A tryptophan on a strand of the target, dTDP-4-dehydrorhamnose 3,5-epimerase from the TACK group, marks a site where neighbouring strands meet proline-bearing loops. The binder is a nanobody, numbered sequentially along its chain rather than by an antibody convention.

Target sequence: MIFTETPLKDVFVIEIKKLTDERGFFARSWDKKIFEQNKLNSNLVQCNISFNAKKGTIRGMHFQKAPHEESKLVRCVKGSVYEVAVDLRVDSKTYLQWFGITLSSENLKMLYVPEGFALGFQTLEDNTELFYQMSHEYVPQSSNGIRWNDPKLNICWPLTPTIISEKDKQLQFVK

Starting design: EVQLVESGGGLVQAGGSLRLSCVASGIALNDGVMAWYRQPPGNERDWVATIVLEKSSYADSVKGRFTVSRDNAKNTLYLQMNSLEPEDTATYYCWDEVDLIWGQGTLVTVSS

All structures and binding outcomes here are predictions, with no affinity measurements behind them.

That tryptophan, target Trp98, lies against the binder's Trp47 and Thr50. The binder's CDR2 follows the target loop from Asn154 to Pro158, while CDR3 reaches Thr4, Val13, Phe99 and Ile101. Each variant is built on the running best, initially the starting design, and compared with it.

Problem: What does Ser57Phe in CDR2 do?

Solution: Predicted binding is much weaker, and the substitution is dropped. Ser57 hydrogen-bonds to the backbone of target Asn154 and rests against Cys156, whereas the variant cannot be placed reliably. A phenyl ring may be too bulky this close to the loop.

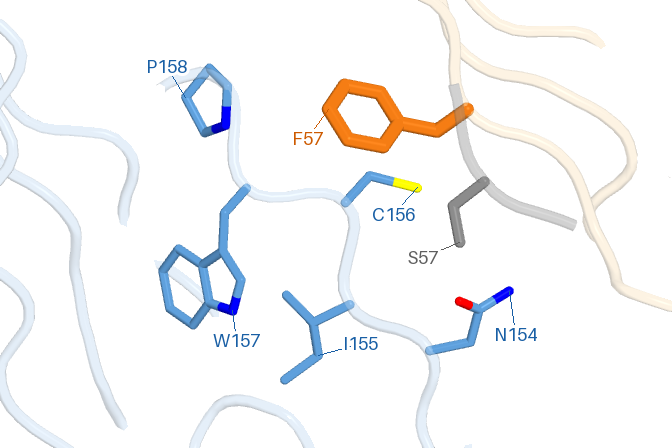
Ser57Phe is shown near target Asn154 and Cys156, with the old side chain gray, the new one orange and target residues blue. Here and below, any dashes link polar atoms that lie close in one sampled model; the text follows the consensus of the predictions, so the two can differ.

Problem: Does Lys55Arg, exchanging one positive CDR2 side chain for another, matter?

Solution: It is predicted to improve binding and joins the running best. Lysine contacts only target Pro158. Arginine keeps that contact, lies against Leu159, and hydrogen-bonds to Thr160 and the backbone of Trp157 and Leu159. Its guanidinium group offers several donors, which probably suits the loop's carbonyl oxygens.

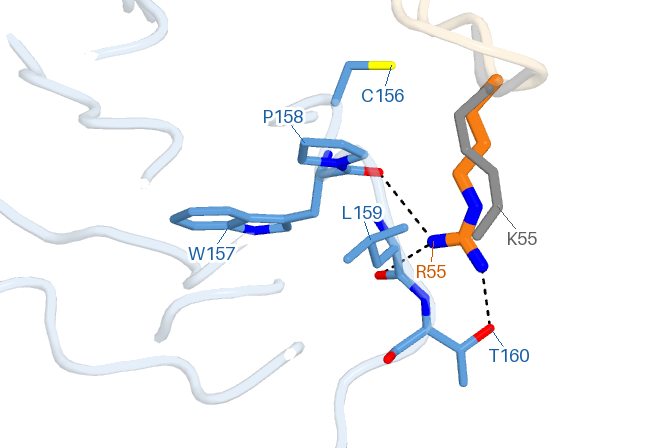
Lys55Arg is shown beside target Trp157, Pro158, Leu159 and Thr160.

Problem: How does Val33Trp + Ser57Phe, spanning CDR1 and CDR2, fare?

Solution: Computed binding goes down sharply, and neither substitution is kept. Val33 grazes target Tyr82 and Ser57 bonds to the Asn154 backbone, but their replacements yield no dependable model. Phe57 is already damaging alone, so the tryptophan's effect is unknown.

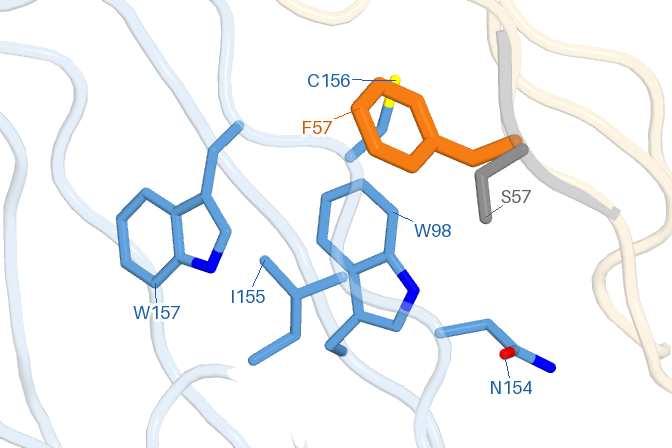
Ser57Phe is shown near target Trp98, Asn154 and Cys156, with the variant laid onto the earlier design's pose.

Problem: What follows from Thr50Asn + Leu100Ile, in CDR2 and CDR3?

Solution: The pair is predicted to impair binding severely and is discarded. Thr50 touches target Trp98, and Leu100 meets Thr4 and Val13; the variant's placement is uncertain. Asparagine is more polar than threonine, and isoleucine branches closer to the backbone than leucine, so either could disturb the fit.

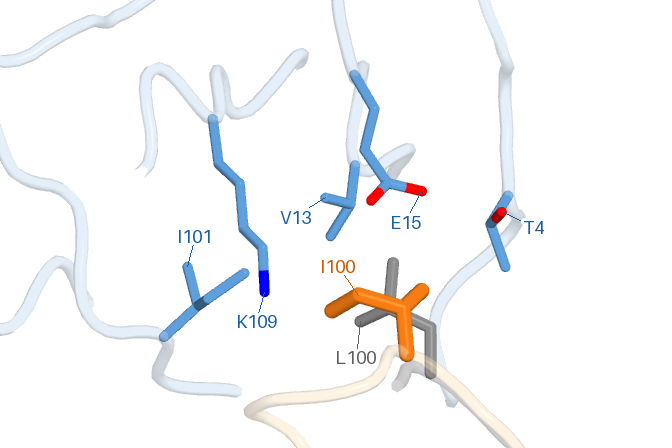
Leu100Ile is shown among target Thr4, Val13, Glu15 and Ile101.

Problem: What happens when CDR2 receives Leu53Met + Ser57Gly?

Solution: Predicted binding is stronger, and both substitutions carry forward. Where Leu53 meets only target Pro158, the flexible methionine also reaches Leu124 and Leu159. Gly57 gives up serine's hydrogen bond and just brushes Cys156. Elsewhere, binder Glu54 takes over from Arg55 against Leu159, and Glu97 shifts its bonding from the Ile101 backbone toward Thr102.

Neither substitution can claim the gain alone. Still, serine's bond appears dispensable, which supports bulk as the trouble with Phe57.

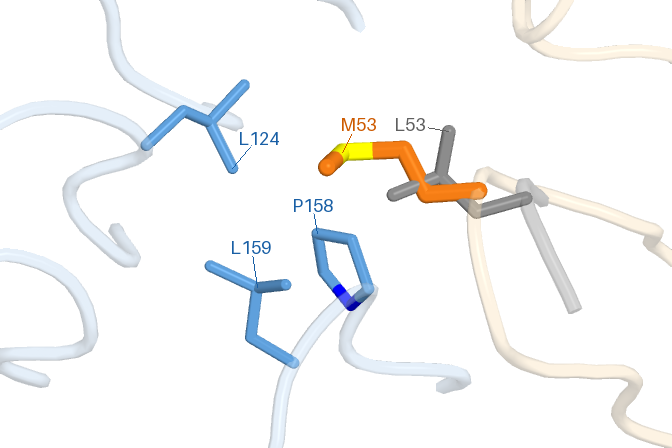
Leu53Met is shown with target Leu124, Pro158 and Leu159.

Problem: How does the design respond to Arg55Val + Ser56Asn in CDR2?

Solution: Computed binding goes down steeply, so the running best stands. There, Arg55 lies along target Trp157 and Pro158 and bonds to Thr160, while Ser56 skims Cys156. The variant has no trustworthy arrangement. Valine's short, nonpolar side chain is a plausible cause, although Asn56 may contribute.

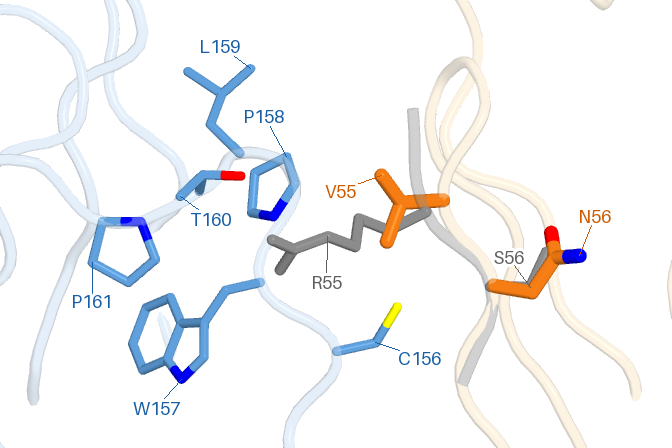
Arg55Val + Ser56Asn is shown along target Cys156 to Pro161, overlaid on the earlier design's pose.

Problem: What about a large aromatic side chain there, Arg55Trp?

Solution: It is predicted to diminish binding greatly, and arginine stays. No reliable contacts emerge to replace those with target Trp157, Pro158 and Thr160. Tryptophan offers a flat surface, but probably lacks the flexibility and multiple donors that suit this loop.

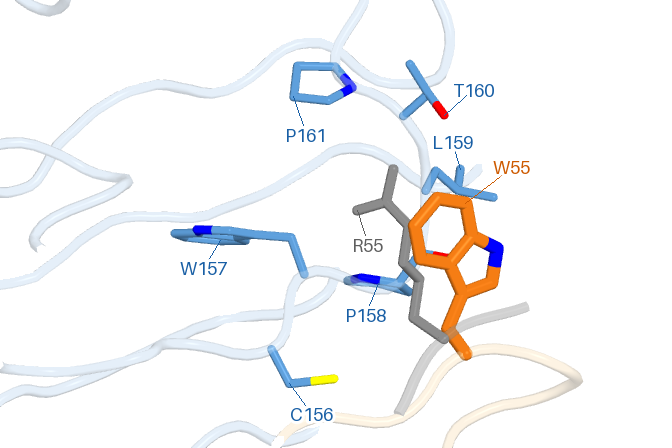
Arg55Trp is shown near target Trp157, Pro158 and Thr160, overlaid on the earlier design's pose.

Problem: Where does the CDR2 pair Glu54Asp + Arg55Tyr lead?

Solution: Predicted binding is far weaker, and the pair is set aside. The complex is too uncertain to interpret. Aspartate shortens the side chain touching target Leu159, and tyrosine's hydroxyl may not reproduce arginine's bond to Thr160. Losing arginine could be enough, but the effects are not separated.

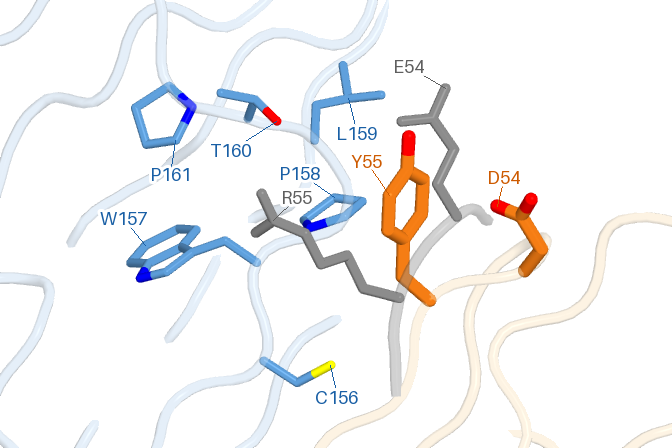
Glu54Asp + Arg55Tyr is shown by target Pro158, Leu159 and Thr160, overlaid on the earlier design's pose.

Problem: What is the effect of Glu54Leu + Leu100Asp, in CDR2 and CDR3?

Solution: Together they are predicted to impair binding heavily, and neither is retained. Glu54 contacts target Leu159, and Leu100 sits against Thr4, Val13 and Glu15; the variant finds no convincing position. Aspartate would remove nonpolar surface and bring a negative charge near Glu15.

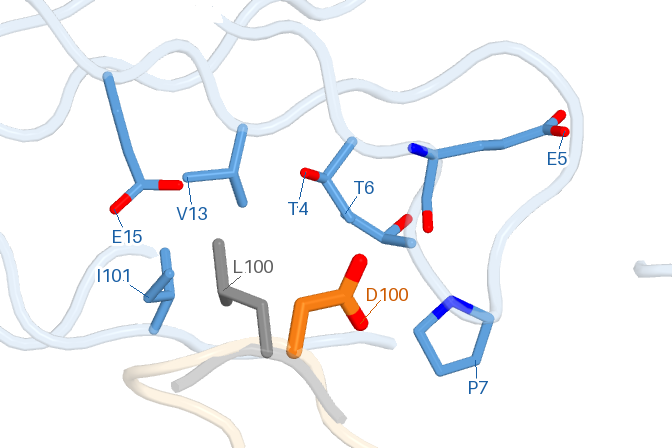
Leu100Asp is shown near target Thr4, Val13 and Glu15, overlaid on the earlier design's pose.

Problem: And what does Glu54Leu do alone?

Solution: Predicted binding is about the same, so Glu54 remains. Leucine makes no lasting target contact. Other contacts trade off: binder Arg55 regains Leu159, for example, while Met53 loses Leu124. This tolerance points to Leu100Asp as the main liability in the previous pair.

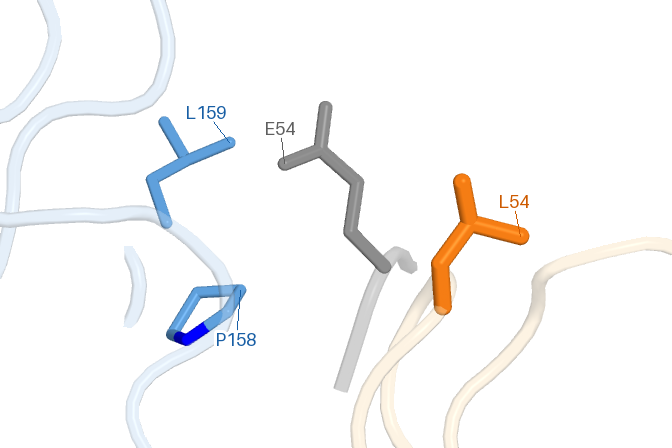
Glu54Leu is shown beside target Pro158 and Leu159.

Problem: How does Arg55Met, with its long, uncharged side chain, compare?

Solution: Computed binding goes down a long way, and the variant is dropped. Its position on the target is unresolved. Methionine is flexible but cannot donate a hydrogen bond to target Thr160, suggesting that arginine's charged tip matters beyond its length.

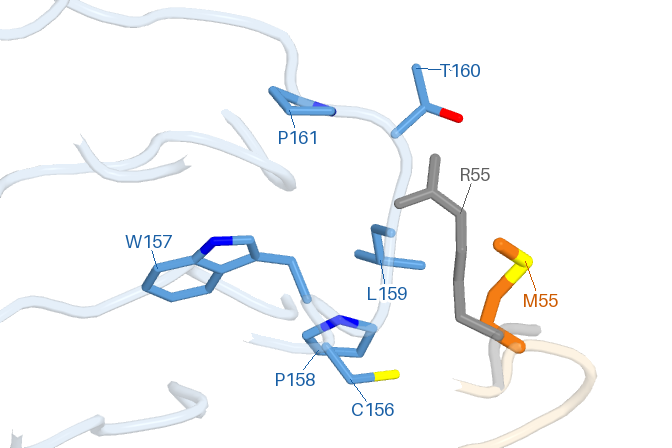
Arg55Met is shown against target Trp157, Pro158 and Thr160, overlaid on the earlier design's pose.

Problem: What comes of placing rings in CDR2 and CDR3 with Thr50Trp + Leu100His?

Solution: Predicted binding is much weaker, leaving the running best unchanged. Thr50 fits against target Trp98 and Cys156, and Leu100 against Thr4, Val13 and Glu15. Without a credible model of the variant, crowding by tryptophan and poorer packing by the more polar histidine both remain possible.

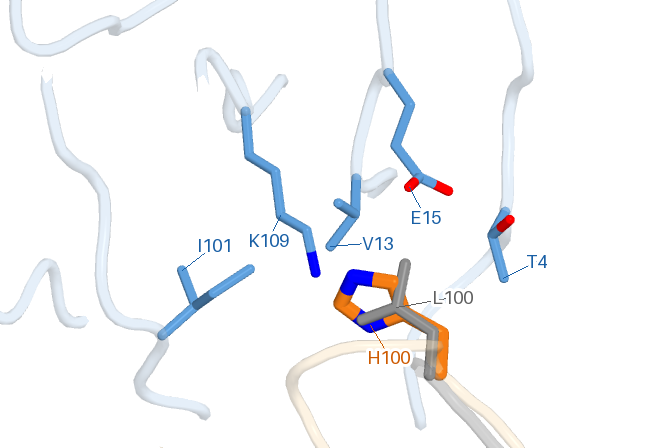
Leu100His is shown with target Thr4, Val13, Glu15 and Lys109.

Problem: What does Val33Pro + Glu97Ser, in CDR1 and CDR3, bring?

Solution: The pair is predicted to boost binding greatly and enters the running best. Proline keeps valine's contact with target Tyr82. Glu97's contacts with Ile101, Thr102 and Lys109 give way to a serine hydrogen bond to the Gly100 backbone. The backbone of binder Arg45 gains a bond to target Gln97, and Arg55 replaces Glu54 against Leu159, while Met53 leaves Leu124.

Proline may stiffen CDR1, and the smaller serine may let CDR3 settle against the strand. The contacts alone do not explain so large a gain or show which substitution supplies it.

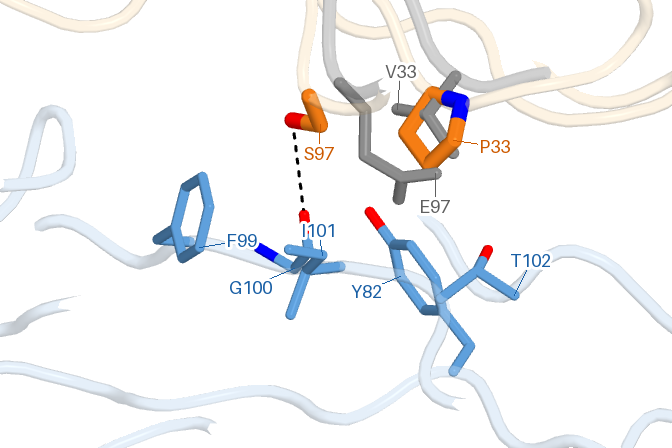
Val33Pro + Glu97Ser is shown near target Tyr82, Gly100, Ile101 and Thr102.

Problem: How do two beta-branched residues in CDR3, Ser97Thr + Leu100Val, perform?

Solution: They are predicted to diminish binding substantially and are not kept. Thr97 exchanges the bond to target Gly100 for bonds to Thr102 and contact with Tyr82 and Ile101. Val100 meets Ile101 and Lys109 instead of Thr4, Val13 and Glu15. Binder Arg45 and Thr50 also lose Gln97 and Trp98, respectively, so the new contacts may come at the cost of the wider fit.

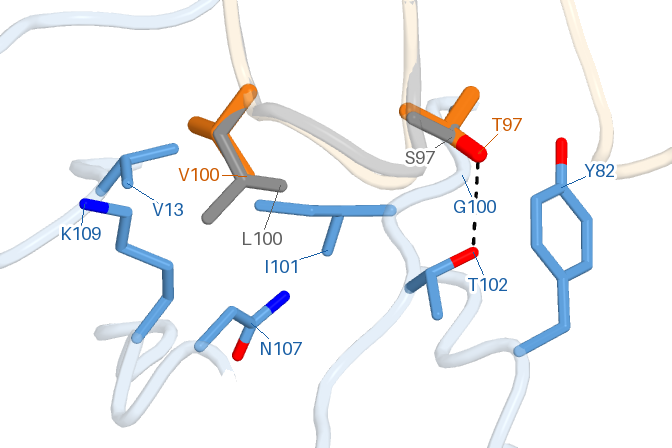
Ser97Thr + Leu100Val is shown near target Tyr82, Ile101, Thr102 and Lys109, with the old binder laid onto the new pose.

Problem: What changes with Val52Thr + Leu100Tyr, which adds hydroxyls to CDR2 and CDR3?

Solution: Computed binding holds roughly level, and the running best stays. Thr52 loses valine's contact with target Tyr82 but keeps Pro158 and bonds to its backbone. Tyr100 retains Thr4 and Val13, loses Glu15, adds Phe99, Ile101 and Lys109, and bonds to the Glu5 backbone. Losses elsewhere may offset these gains, including binder Arg55's bond to Trp157 and Thr50's contact with Trp98.

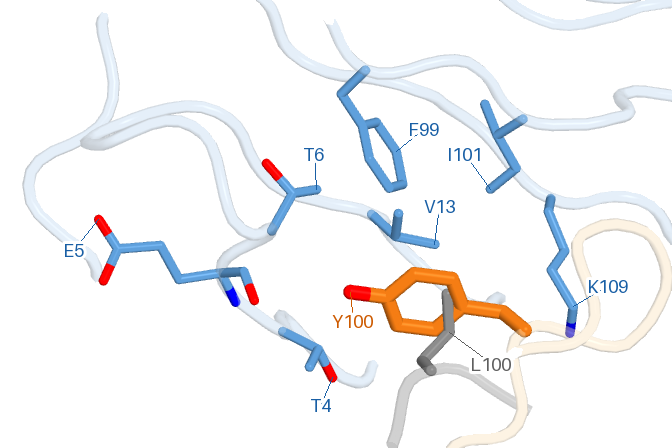
Leu100Tyr is shown among target Thr4, Glu5, Val13, Phe99 and Ile101.

Problem: How does Tyr58His + Leu100Asn, in CDR2 and CDR3, turn out?

Solution: Predicted binding is far weaker, and the pair is discarded. His58 bonds through its backbone to target Asn154, which tyrosine only grazes. Asn100 keeps Val13 but trades Thr4 and Glu15 for Ile101 and Lys109. Although binder Ser97 gains bonds to Thr102, Arg45, Trp47 and Thr50 lose Gln97, Asn154 and Trp98, respectively. A small polar residue may suit leucine's patch poorly, though His58 could share responsibility.

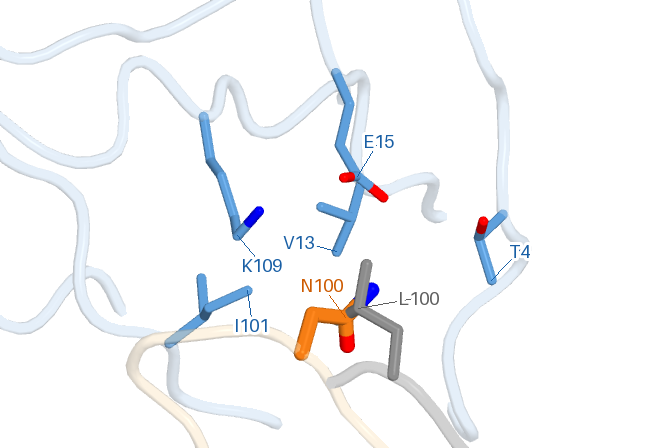
Leu100Asn is shown with target Thr4, Val13, Ile101 and Lys109.

The overall best carries Val33Pro + Leu53Met + Lys55Arg + Ser57Gly + Glu97Ser. Its predicted binding is much stronger than the starting design's, and its interface is modelled with confidence.

Final design: EVQLVESGGGLVQAGGSLRLSCVASGIALNDGPMAWYRQPPGNERDWVATIVMERSGYADSVKGRFTVSRDNAKNTLYLQMNSLEPEDTATYYCWDSVDLIWGQGTLVTVSS

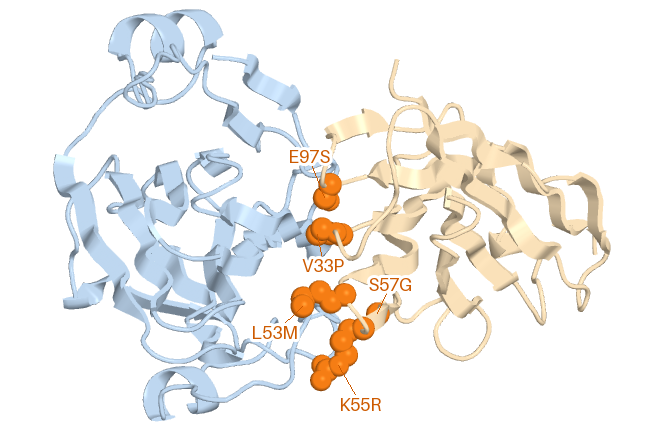
The whole final complex is shown with the target pale blue, the binder pale orange and the side chains that differ from the start as orange spheres.

Against this target, the predictions most clearly favor arginine at binder position 55, where it can lie along Pro158 and Leu159 and bond to Thr160 and the loop backbone. At binder position 100, they favor a sizeable hydrophobic side chain reaching target Thr4 and Val13: leucine, or tyrosine when accompanied by Thr52. They also favor two binder pairs, each supported only as a pair: flexible Met53 with tiny Gly57 along the loop, and Pro33 with small, polar Ser97 facing target Tyr82 and Gly100.

Unvaried binder residues complete the modelled interface, notably aromatic Tyr37, Trp95 and Trp102 around target Pro7, Trp47 against Trp98, and Asp60 and Lys63 bonding to Asn154. Binder position 54 tolerates leucine without benefit.

The predictions argue against replacing binder Arg55, putting a bulky ring at 57 or placing a negative charge at 100. More tentatively, since the evidence comes from paired substitutions, they also disfavor replacing Thr50 and putting beta-branched or smaller polar residues at 100.